Client: How does an antibody grip a surface that mixes hydrophobic side chains with charges and exposed loop backbone? My target is a VapC family toxin from Acidobacteriota, part of a type II toxin-antitoxin system.

Target sequence: MSILLDTHVFIWAIGGENRLSKTARTLLEDPDEIIFLSAASSWEIAIKWSKGALDLPGNPGTFIPEAIAAARISKLSITIRDSCYVADLPFHHKDPFDRLLIAQAQANDLRIFTNDRSFKKYDVDVFWV

Starting antibody Fv: VH: EVQLVESGGGLIQPGGSLRLSCVVSGFTLSDSFMSWIRQAPGKGLEWVSVIFFFGFSLYADSVKGRFTISRDSSQNTLYLQMNSLRAEDTAVYYCARNNNYIGAWGQGTLVTVSS VL: DIQMTQSPSPLSASVGDRVTITCQASQDIWTNLNWYQQKPGKAPKLLIHDASILEAGVPSRFSGSGSGTDFTFTISSLQPEDIATYYCQQGYSPKTTFGGGTKVEIK

Predicted structure:
Amino acid sequence: MSILLDTHVFIWAIGGENRLSKTARTLLEDPDEIIFLSAASSWEIAIKWSKGALDLPGNPGTFIPEAIAAARISKLSITIRDSCYVADLPFHHKDPFDRLLIAQAQANDLRIFTNDRSFKKYDVDVFWV
Amino acid sequence: EVQLVESGGGLIQPGGSLRLSCVVSGFTLSDSFMSWIRQAPGKGLEWVSVIFFFGFSLYADSVKGRFTISRDSSQNTLYLQMNSLRAEDTAVYYCARNNNYIGAWGQGTLVTVSS
Amino acid sequence: DIQMTQSPSPLSASVGDRVTITCQASQDIWTNLNWYQQKPGKAPKLLIHDASILEAGVPSRFSGSGSGTDFTFTISSLQPEDIATYYCQQGYSPKTTFGGGTKVEIK
Repeated sequence: MSILLDTHVFIWAIGGENRLSKTARTLLEDPDEIIFLSAASSWEIAIKWSKGALDLPGNPGTFIPEAIAAARISKLSITIRDSCYVADLPFHHKDPFDRLLIAQAQANDLRIFTNDRSFKKYDVDVFWV
Repeated sequence: EVQLVESGGGLIQPGGSLRLSCVVSGFTLSDSFMSWIRQAPGKGLEWVSVIFFFGFSLYADSVKGRFTISRDSSQNTLYLQMNSLRAEDTAVYYCARNNNYIGAWGQGTLVTVSS
Repeated sequence: DIQMTQSPSPLSASVGDRVTITCQASQDIWTNLNWYQQKPGKAPKLLIHDASILEAGVPSRFSGSGSGTDFTFTISSLQPEDIATYYCQQGYSPKTTFGGGTKVEIK
């Protein structure tokens, strides 16, 4: 089962390593694991960077493609189908980026790597990092 | 106060190896994007490498495959392992903190590659 | 890679002169351009980040402007202590690049 990263898990994987469990780090480093970063996460990162809430060693438009290529992380585009799946989700929380990640995980049969308890309220496979 | 102190430079023959160290203080190394930048004598500044987290680093094409950036957060130390050194690697090597822009530089350590 | 073309190099001027240095990027970098001063035997020092924002403690005679591909650095009234080499640097890519430098000398 392929992995979908929560936005914060991606940031920790590339910048803040002491926040991940040893098991999570082992899985993210495993060359046989297929790991996705959603366009929803890159969008959220770009917003945070533009507001000064996140430091990066470059603009997200160059940094994120460079980082995912070097880390062997696969791109996951947002389809109209993915965005519409959000309509069927229960309202356990209101973060639109998280809700879209959940919809994509359901639509694509992905396991979400996260430390956010809100994800556990949905019908999605969650790996606690 | 932010400080970066490089060491390990010296004279080495072509084909040799050298490891540079950069000891930092005044900030958390594990929360920083750290870079090596070099300057050949009388020349301009050239980016060498940046380290991200977990075995993820970027390198200038001129050093890729020969140099390895690494860090030891418990000792607040950044490293540059330089192998298969060439005359064109002769430069002052600076370590730098690159969070959005390069706001802090060390004083540099000279590497001379000459037979 | 993003190439940075800096001019003039070198530059001679008199104390009190307005000094202008230009920097051109090979592609759109928006405002992700920084300026550094390097005095002989010293590490570079950040003067301006994000094209126009002065670093704390930098004298107001230094300024920067521009966006996209064309950027300008200005010293409004050159002082003797401003003898240095000035570098532009694109911070747009994590594979950052520098201009060739402009050595500013007093006539």

Consultant: It has to cover the nonpolar patches while giving buried polar groups a partner. Initially, heavy-chain phenylalanines lie against target I14, P57, F63 and their surroundings, while heavy N100 and light Y92 hydrogen-bond to the target's D55–N59 loop. Every structure and outcome here is computed, and none is measured. Numbering is sequential along each chain; binder residues are marked heavy or light, and the rest are the target's. Each step is compared with the working design, the best so far.

Client: Which way does heavy F53P+F54N+F56V shift affinity?

Consultant: Sharply downward, the prediction says. These CDR-H2 rings meet target I14 and G15, E17, and A67, A70 and A71, respectively. The variant cannot be placed reliably. Proline may distort the loop, but no single substitution can be blamed.

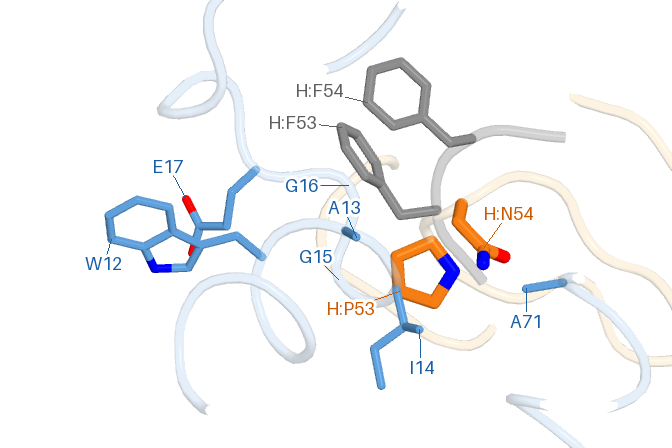
Heavy F53P and F54N near target I14, G15 and E17, with old side chains gray, new ones orange and target residues blue. Dashes in these pictures mark polar contacts in a single prediction; the text counts only contacts that most of the models share.

Client: Would heavy F52L disrupt binding?

Consultant: No, it is predicted to enhance binding. The ring lies against target P57 and F63; leucine keeps F63 and reaches A67 instead. Heavy F54 also gains target A13, L20 and L28, so the smaller hydrophobe may let CDR-H2 settle better. This becomes the working design.

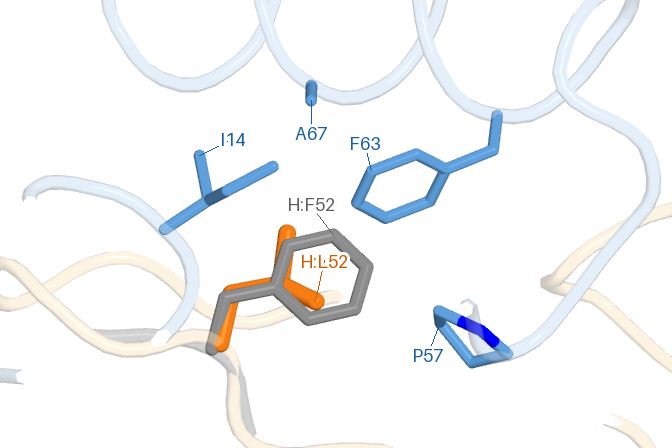
Heavy F52L with target P57, F63 and A67.

Client: Is the heavy F54S version a better binder than the working design?

Consultant: No, it is predicted to be poorer. The ring now touches target A13, L20, R25, L28 and E29, whereas serine only grazes E17 and R25. Heavy R71 gains a hydrogen bond to the target's G15 backbone, apparently too little compensation in this loop.

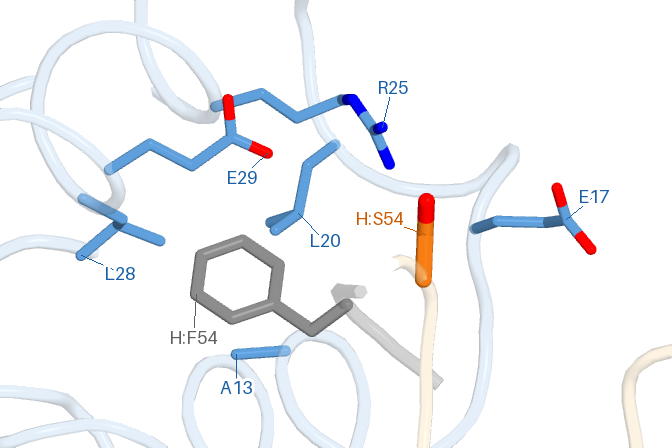
Heavy F54S with target A13, E17, L20, R25 and L28.

Client: With heavy F54H+L58V plus light K95F, is the complex more or less stable?

Consultant: Much less stable, as modelled. Histidine makes heavy 54 more polar, valine shortens a marginal contact with target E66 and A70, and light F95 cannot keep lysine's salt bridge to E66. No dependable arrangement emerges to separate these effects.

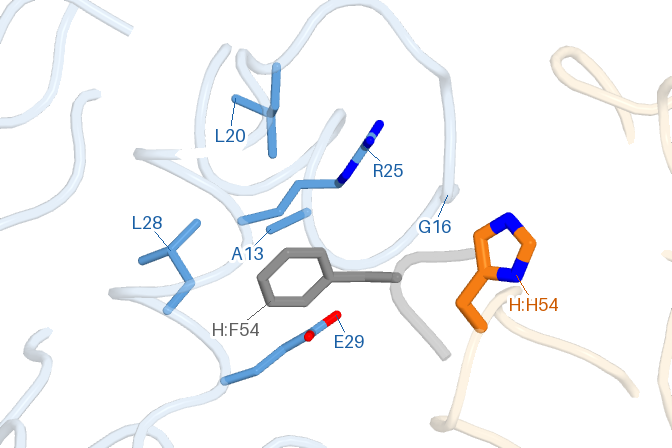
Heavy F54H with target A13, L20, L28 and E29.

Client: Predict the direction for heavy L52Y.

Consultant: Downward; affinity likely drops steeply. Leucine sits against target F63 and A67, and tyrosine leaves the docking uncertain. Since phenylalanine fits here in the starting design, I suspect the added hydroxyl lacks room or a partner.

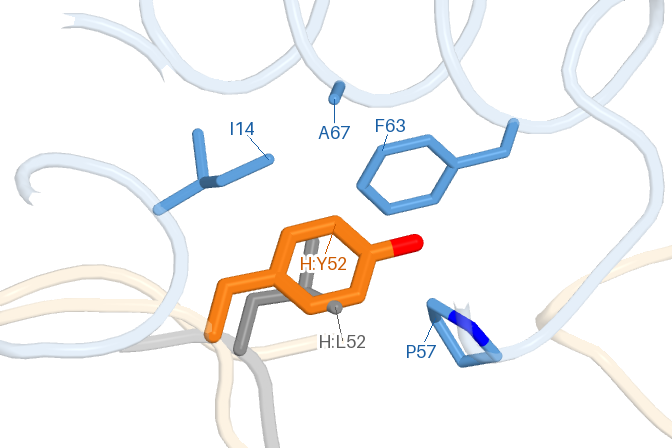
Heavy L52Y with target I14, F63 and A67.

Client: Does heavy F53S disrupt binding?

Consultant: No, predicted binding looks undisturbed. The ring contacts target A13 and I14; serine keeps I14 and hydrogen-bonds to the A13 backbone. Heavy F33 gains target G15 while heavy F54 loses L28. The exchanges seem to balance, and the working design stays.

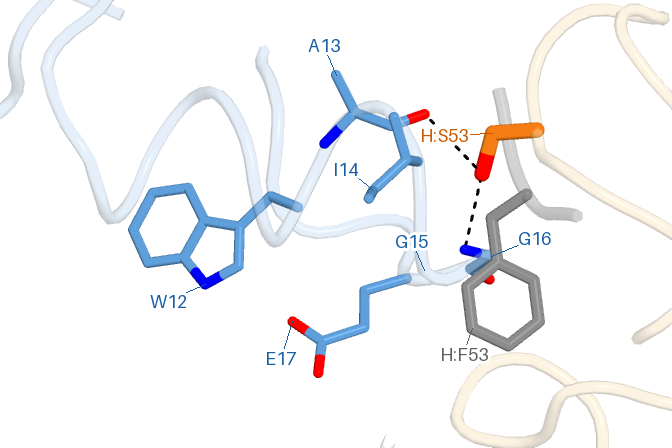
Heavy F53S with target A13 and I14.

Client: Does heavy F33L+L58G+N99M make a better binder?

Consultant: No, a far poorer one by prediction. Heavy F33 covers target L56 and P57, heavy N99 meets D55, and heavy L58 skims E66 and A70. The variant has no trustworthy placement. Disturbing contacts with the target loop is a plausible cause, though glycine could also loosen CDR-H2.

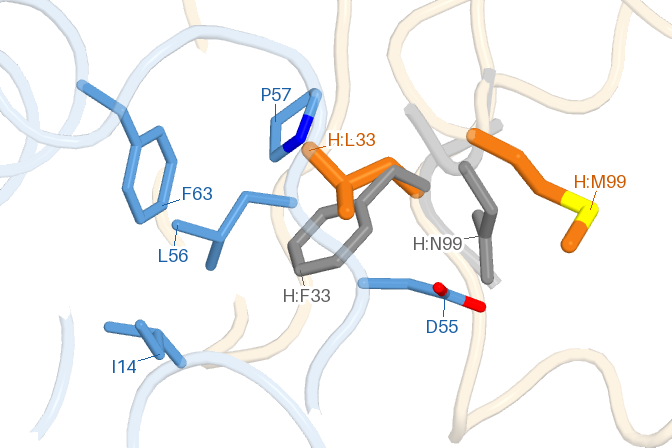
Heavy F33L and N99M, laid onto the earlier design's pose, with target D55, L56 and P57.

Client: What does heavy L52F+F56Y+L58F do to the complex's stability?

Consultant: It is computed to be far less stable. Heavy F52 trades target A67 for P57, heavy Y56 keeps A71 but loses A70, and heavy F58 meets E66. Heavy F54 also leaves target L20 and L28. Together, the bulkier side chains may keep CDR-H2 from settling.

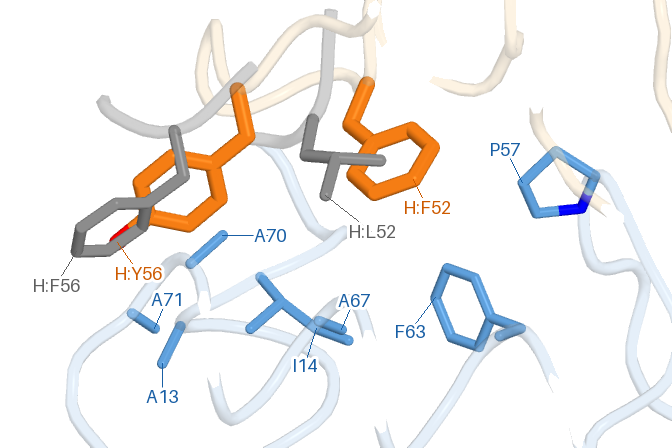
Heavy L52F and F56Y with target P57, F63, A67, A70 and A71.

Client: Where does heavy N98L move affinity?

Consultant: Down, in the prediction. Both side chains contact target P57 from CDR-H3, but heavy L52 loses A67, and heavy F54 loses L20 and R25. Extra hydrophobicity seems to buy nothing here while unsettling contacts elsewhere.

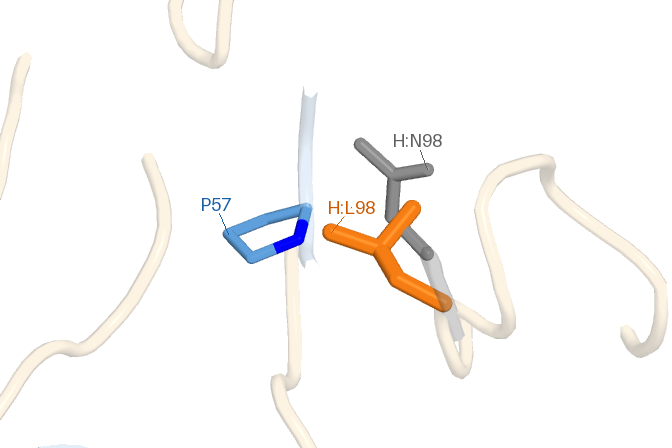
Heavy N98L with target P57.

Client: Would heavy N98Q disrupt binding?

Consultant: Yes, predicted binding weakens. Glutamine keeps target P57 and adds a hydrogen bond to its backbone. However, heavy N100 loses hydrogen bonds to target W49 and D55, heavy L52 loses A67, and heavy D31 approaches the like-charged E17. Asparagine's compact shape may suit this spot better than either replacement.

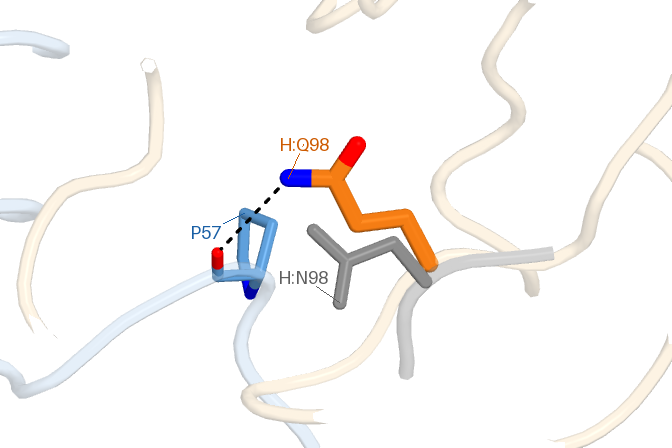
Heavy N98Q with target P57.

Client: Is heavy F53S+F54S+G55S better than the working design?

Consultant: Yes, it is the better predicted binder. Heavy S53 only brushes target A13 and E17. Heavy S54 gives up the ring's hydrophobic contacts but hydrogen-bonds to E17 through both side chain and backbone. Heavy S55 bonds to target E29, where glycine has no steady contact, and light K95 lies closer against E66.

Alone, heavy F53S is neutral and F54S unfavorable, so the gain may come from heavy G55S or from the serines cooperating. All three enter the working design.

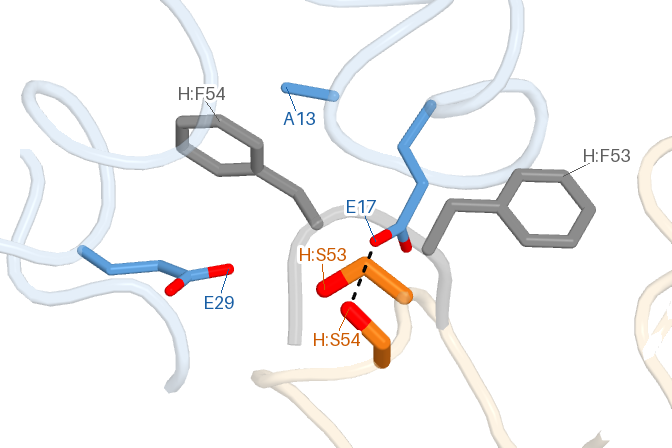
Heavy F53S and F54S, with the old binder laid onto the new pose, near target A13, E17 and E29.

Client: With light Y92K, is the complex more or less stable?

Consultant: Less stable, according to the model. This CDR-L3 tyrosine rests against target N59 and T62 and hydrogen-bonds to both through its backbone. Lysine retains only the backbone bond to N59, suggesting that the flat ring supplies useful packing.

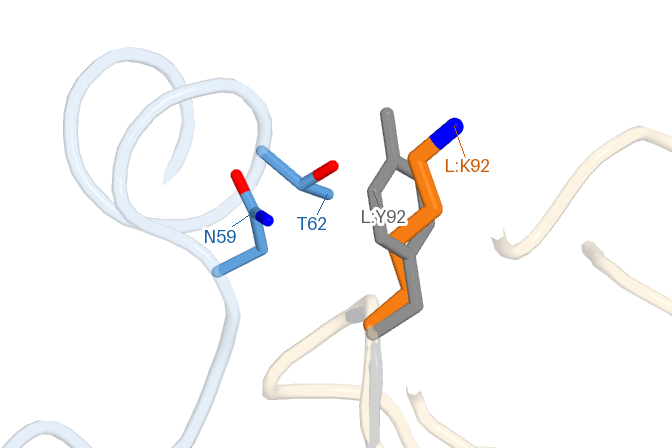
Light Y92K with target N59 and T62.

Client: Which direction does light G91L push affinity?

Consultant: Far downward, by prediction. Glycine just skirts target P57, G58 and N59. Leucine presses on P57, but light P94 loses that residue and light K95 loses its salt bridge to E66. The added bulk probably displaces CDR-L3.

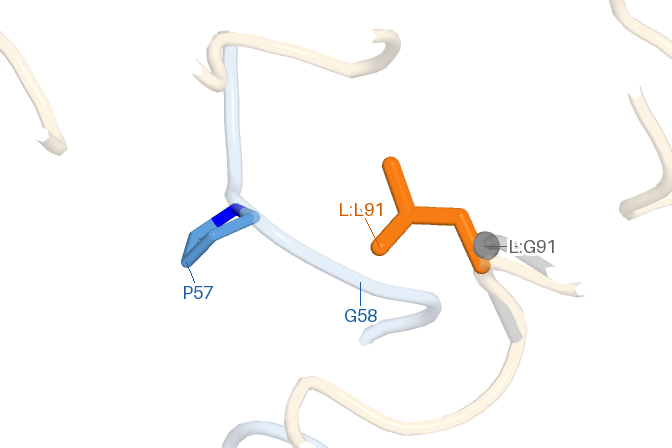
Light G91L with target P57 and G58.

Client: Would heavy S30Q+S57I plus light S93N disrupt binding?

Consultant: Yes, weaker binding is expected. Heavy Q30 and light N93 stay as peripheral as the serines, and heavy I57 loses a faint contact with target A70. Heavy L52 moves from target F63 and A67 toward G15, and heavy S55 loses its E29 bond. New contacts elsewhere apparently fail to compensate, and the responsible substitution is unclear.

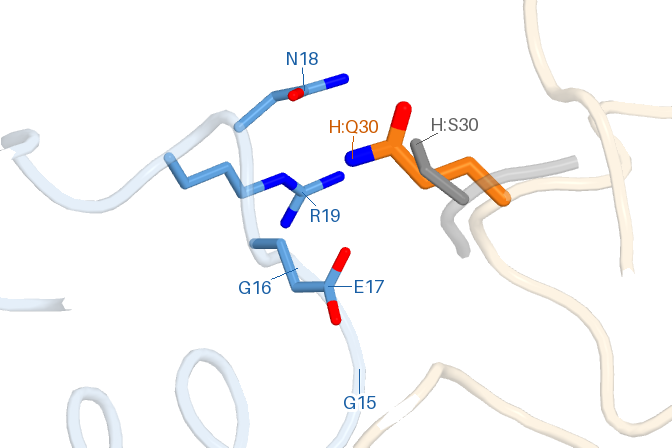
Heavy S30Q with target G15, G16, E17 and N18.

Client: Is the heavy F56V version a better binder?

Consultant: Yes, the prediction favors it, and it joins the working design. Valine covers target A70 and A71 just as phenylalanine does. Heavy S30 gains a hydrogen bond to target N18 while heavy S55 loses its bond to E29, so contacts do not fully explain the gain. This substitution also appears in the unfavorable first step, showing how little a combination reveals about each member.

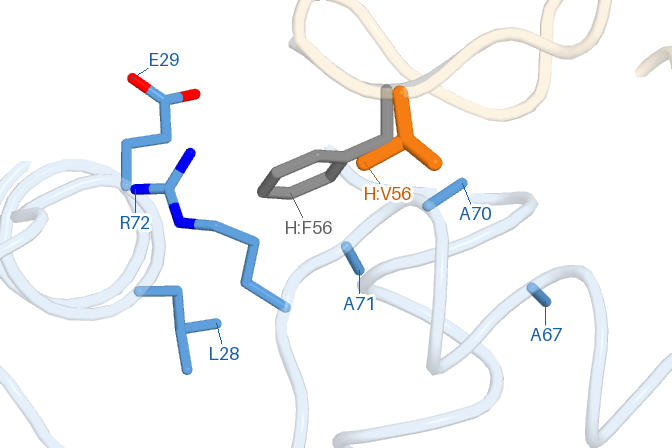
Heavy F56V with target A70 and A71.

Client: Does heavy L52F+N98Q plus light N32E leave the complex more or less stable?

Consultant: About equally stable, as computed. Heavy F52 adds target I14 and P57 to F63 and A67, and light E32 turns faint contacts with W49 and N59 into closer ones, hydrogen-bonding to N59. However, heavy Q98 only grazes P57, heavy S30 loses its N18 bond, and heavy N100 again loses bonds to W49 and D55. Gains and losses appear to cancel, so the working design stays.

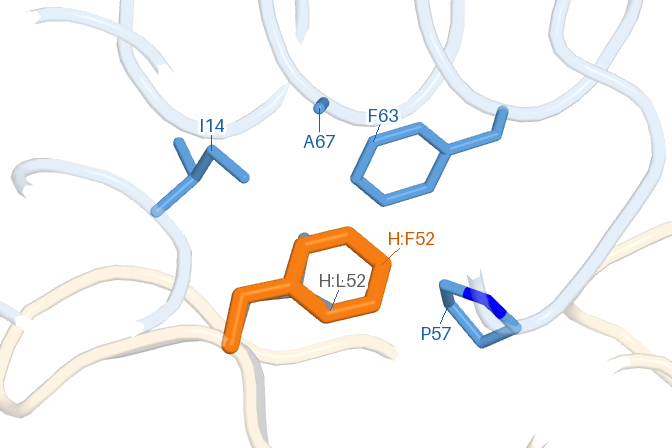
Heavy L52F with target I14, P57, F63 and A67.

Client: Which design comes out best overall?

Consultant: The one carrying heavy F52L+F53S+F54S+G55S+F56V. It is predicted to bind far better than the start, with a confidently modelled interface.

Its sequence: VH: EVQLVESGGGLIQPGGSLRLSCVVSGFTLSDSFMSWIRQAPGKGLEWVSVILSSSVSLYADSVKGRFTISRDSSQNTLYLQMNSLRAEDTAVYYCARNNNYIGAWGQGTLVTVSS VL: DIQMTQSPSPLSASVGDRVTITCQASQDIWTNLNWYQQKPGKAPKLLIHDASILEAGVPSRFSGSGSGTDFTFTISSLQPEDIATYYCQQGYSPKTTFGGGTKVEIK

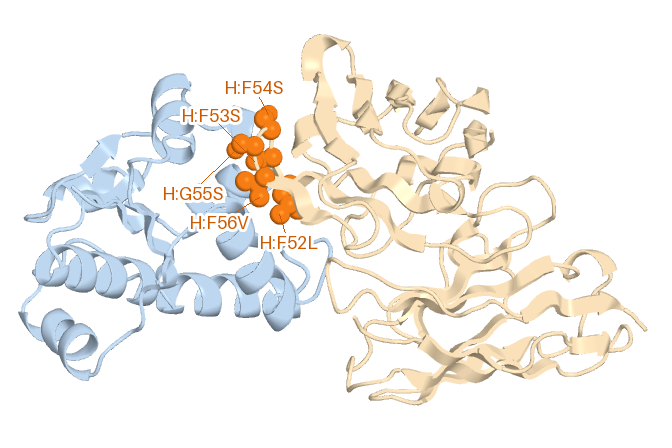
The whole final complex, with the target pale blue, the binder pale orange and side chains that differ from the start as orange spheres.

Client: So what does this target want from a binder?

Consultant: The predictions favor modest hydrophobes against its helix: heavy L52 at target F63 and A67, and heavy V56 at A70 and A71. They favor serines at heavy 53–55, introduced together, near target E17 and E29. Heavy D31 and framework R71 add salt bridges to target R19 and E17.

Around the target's D55–N59 loop, they favor keeping heavy F33's ring, the compact heavy N98, the hydrogen-bonding heavy N100, light Y92's ring and an unobtrusive light G91. Light P94 and K95 complete the grip, the lysine pairing with target E66.

They disfavor tyrosine at heavy 52, a lone serine substitution at heavy 54, piling larger rings into CDR-H2, and bulk at light 91. A new contact can cost more than it brings when it displaces those already there.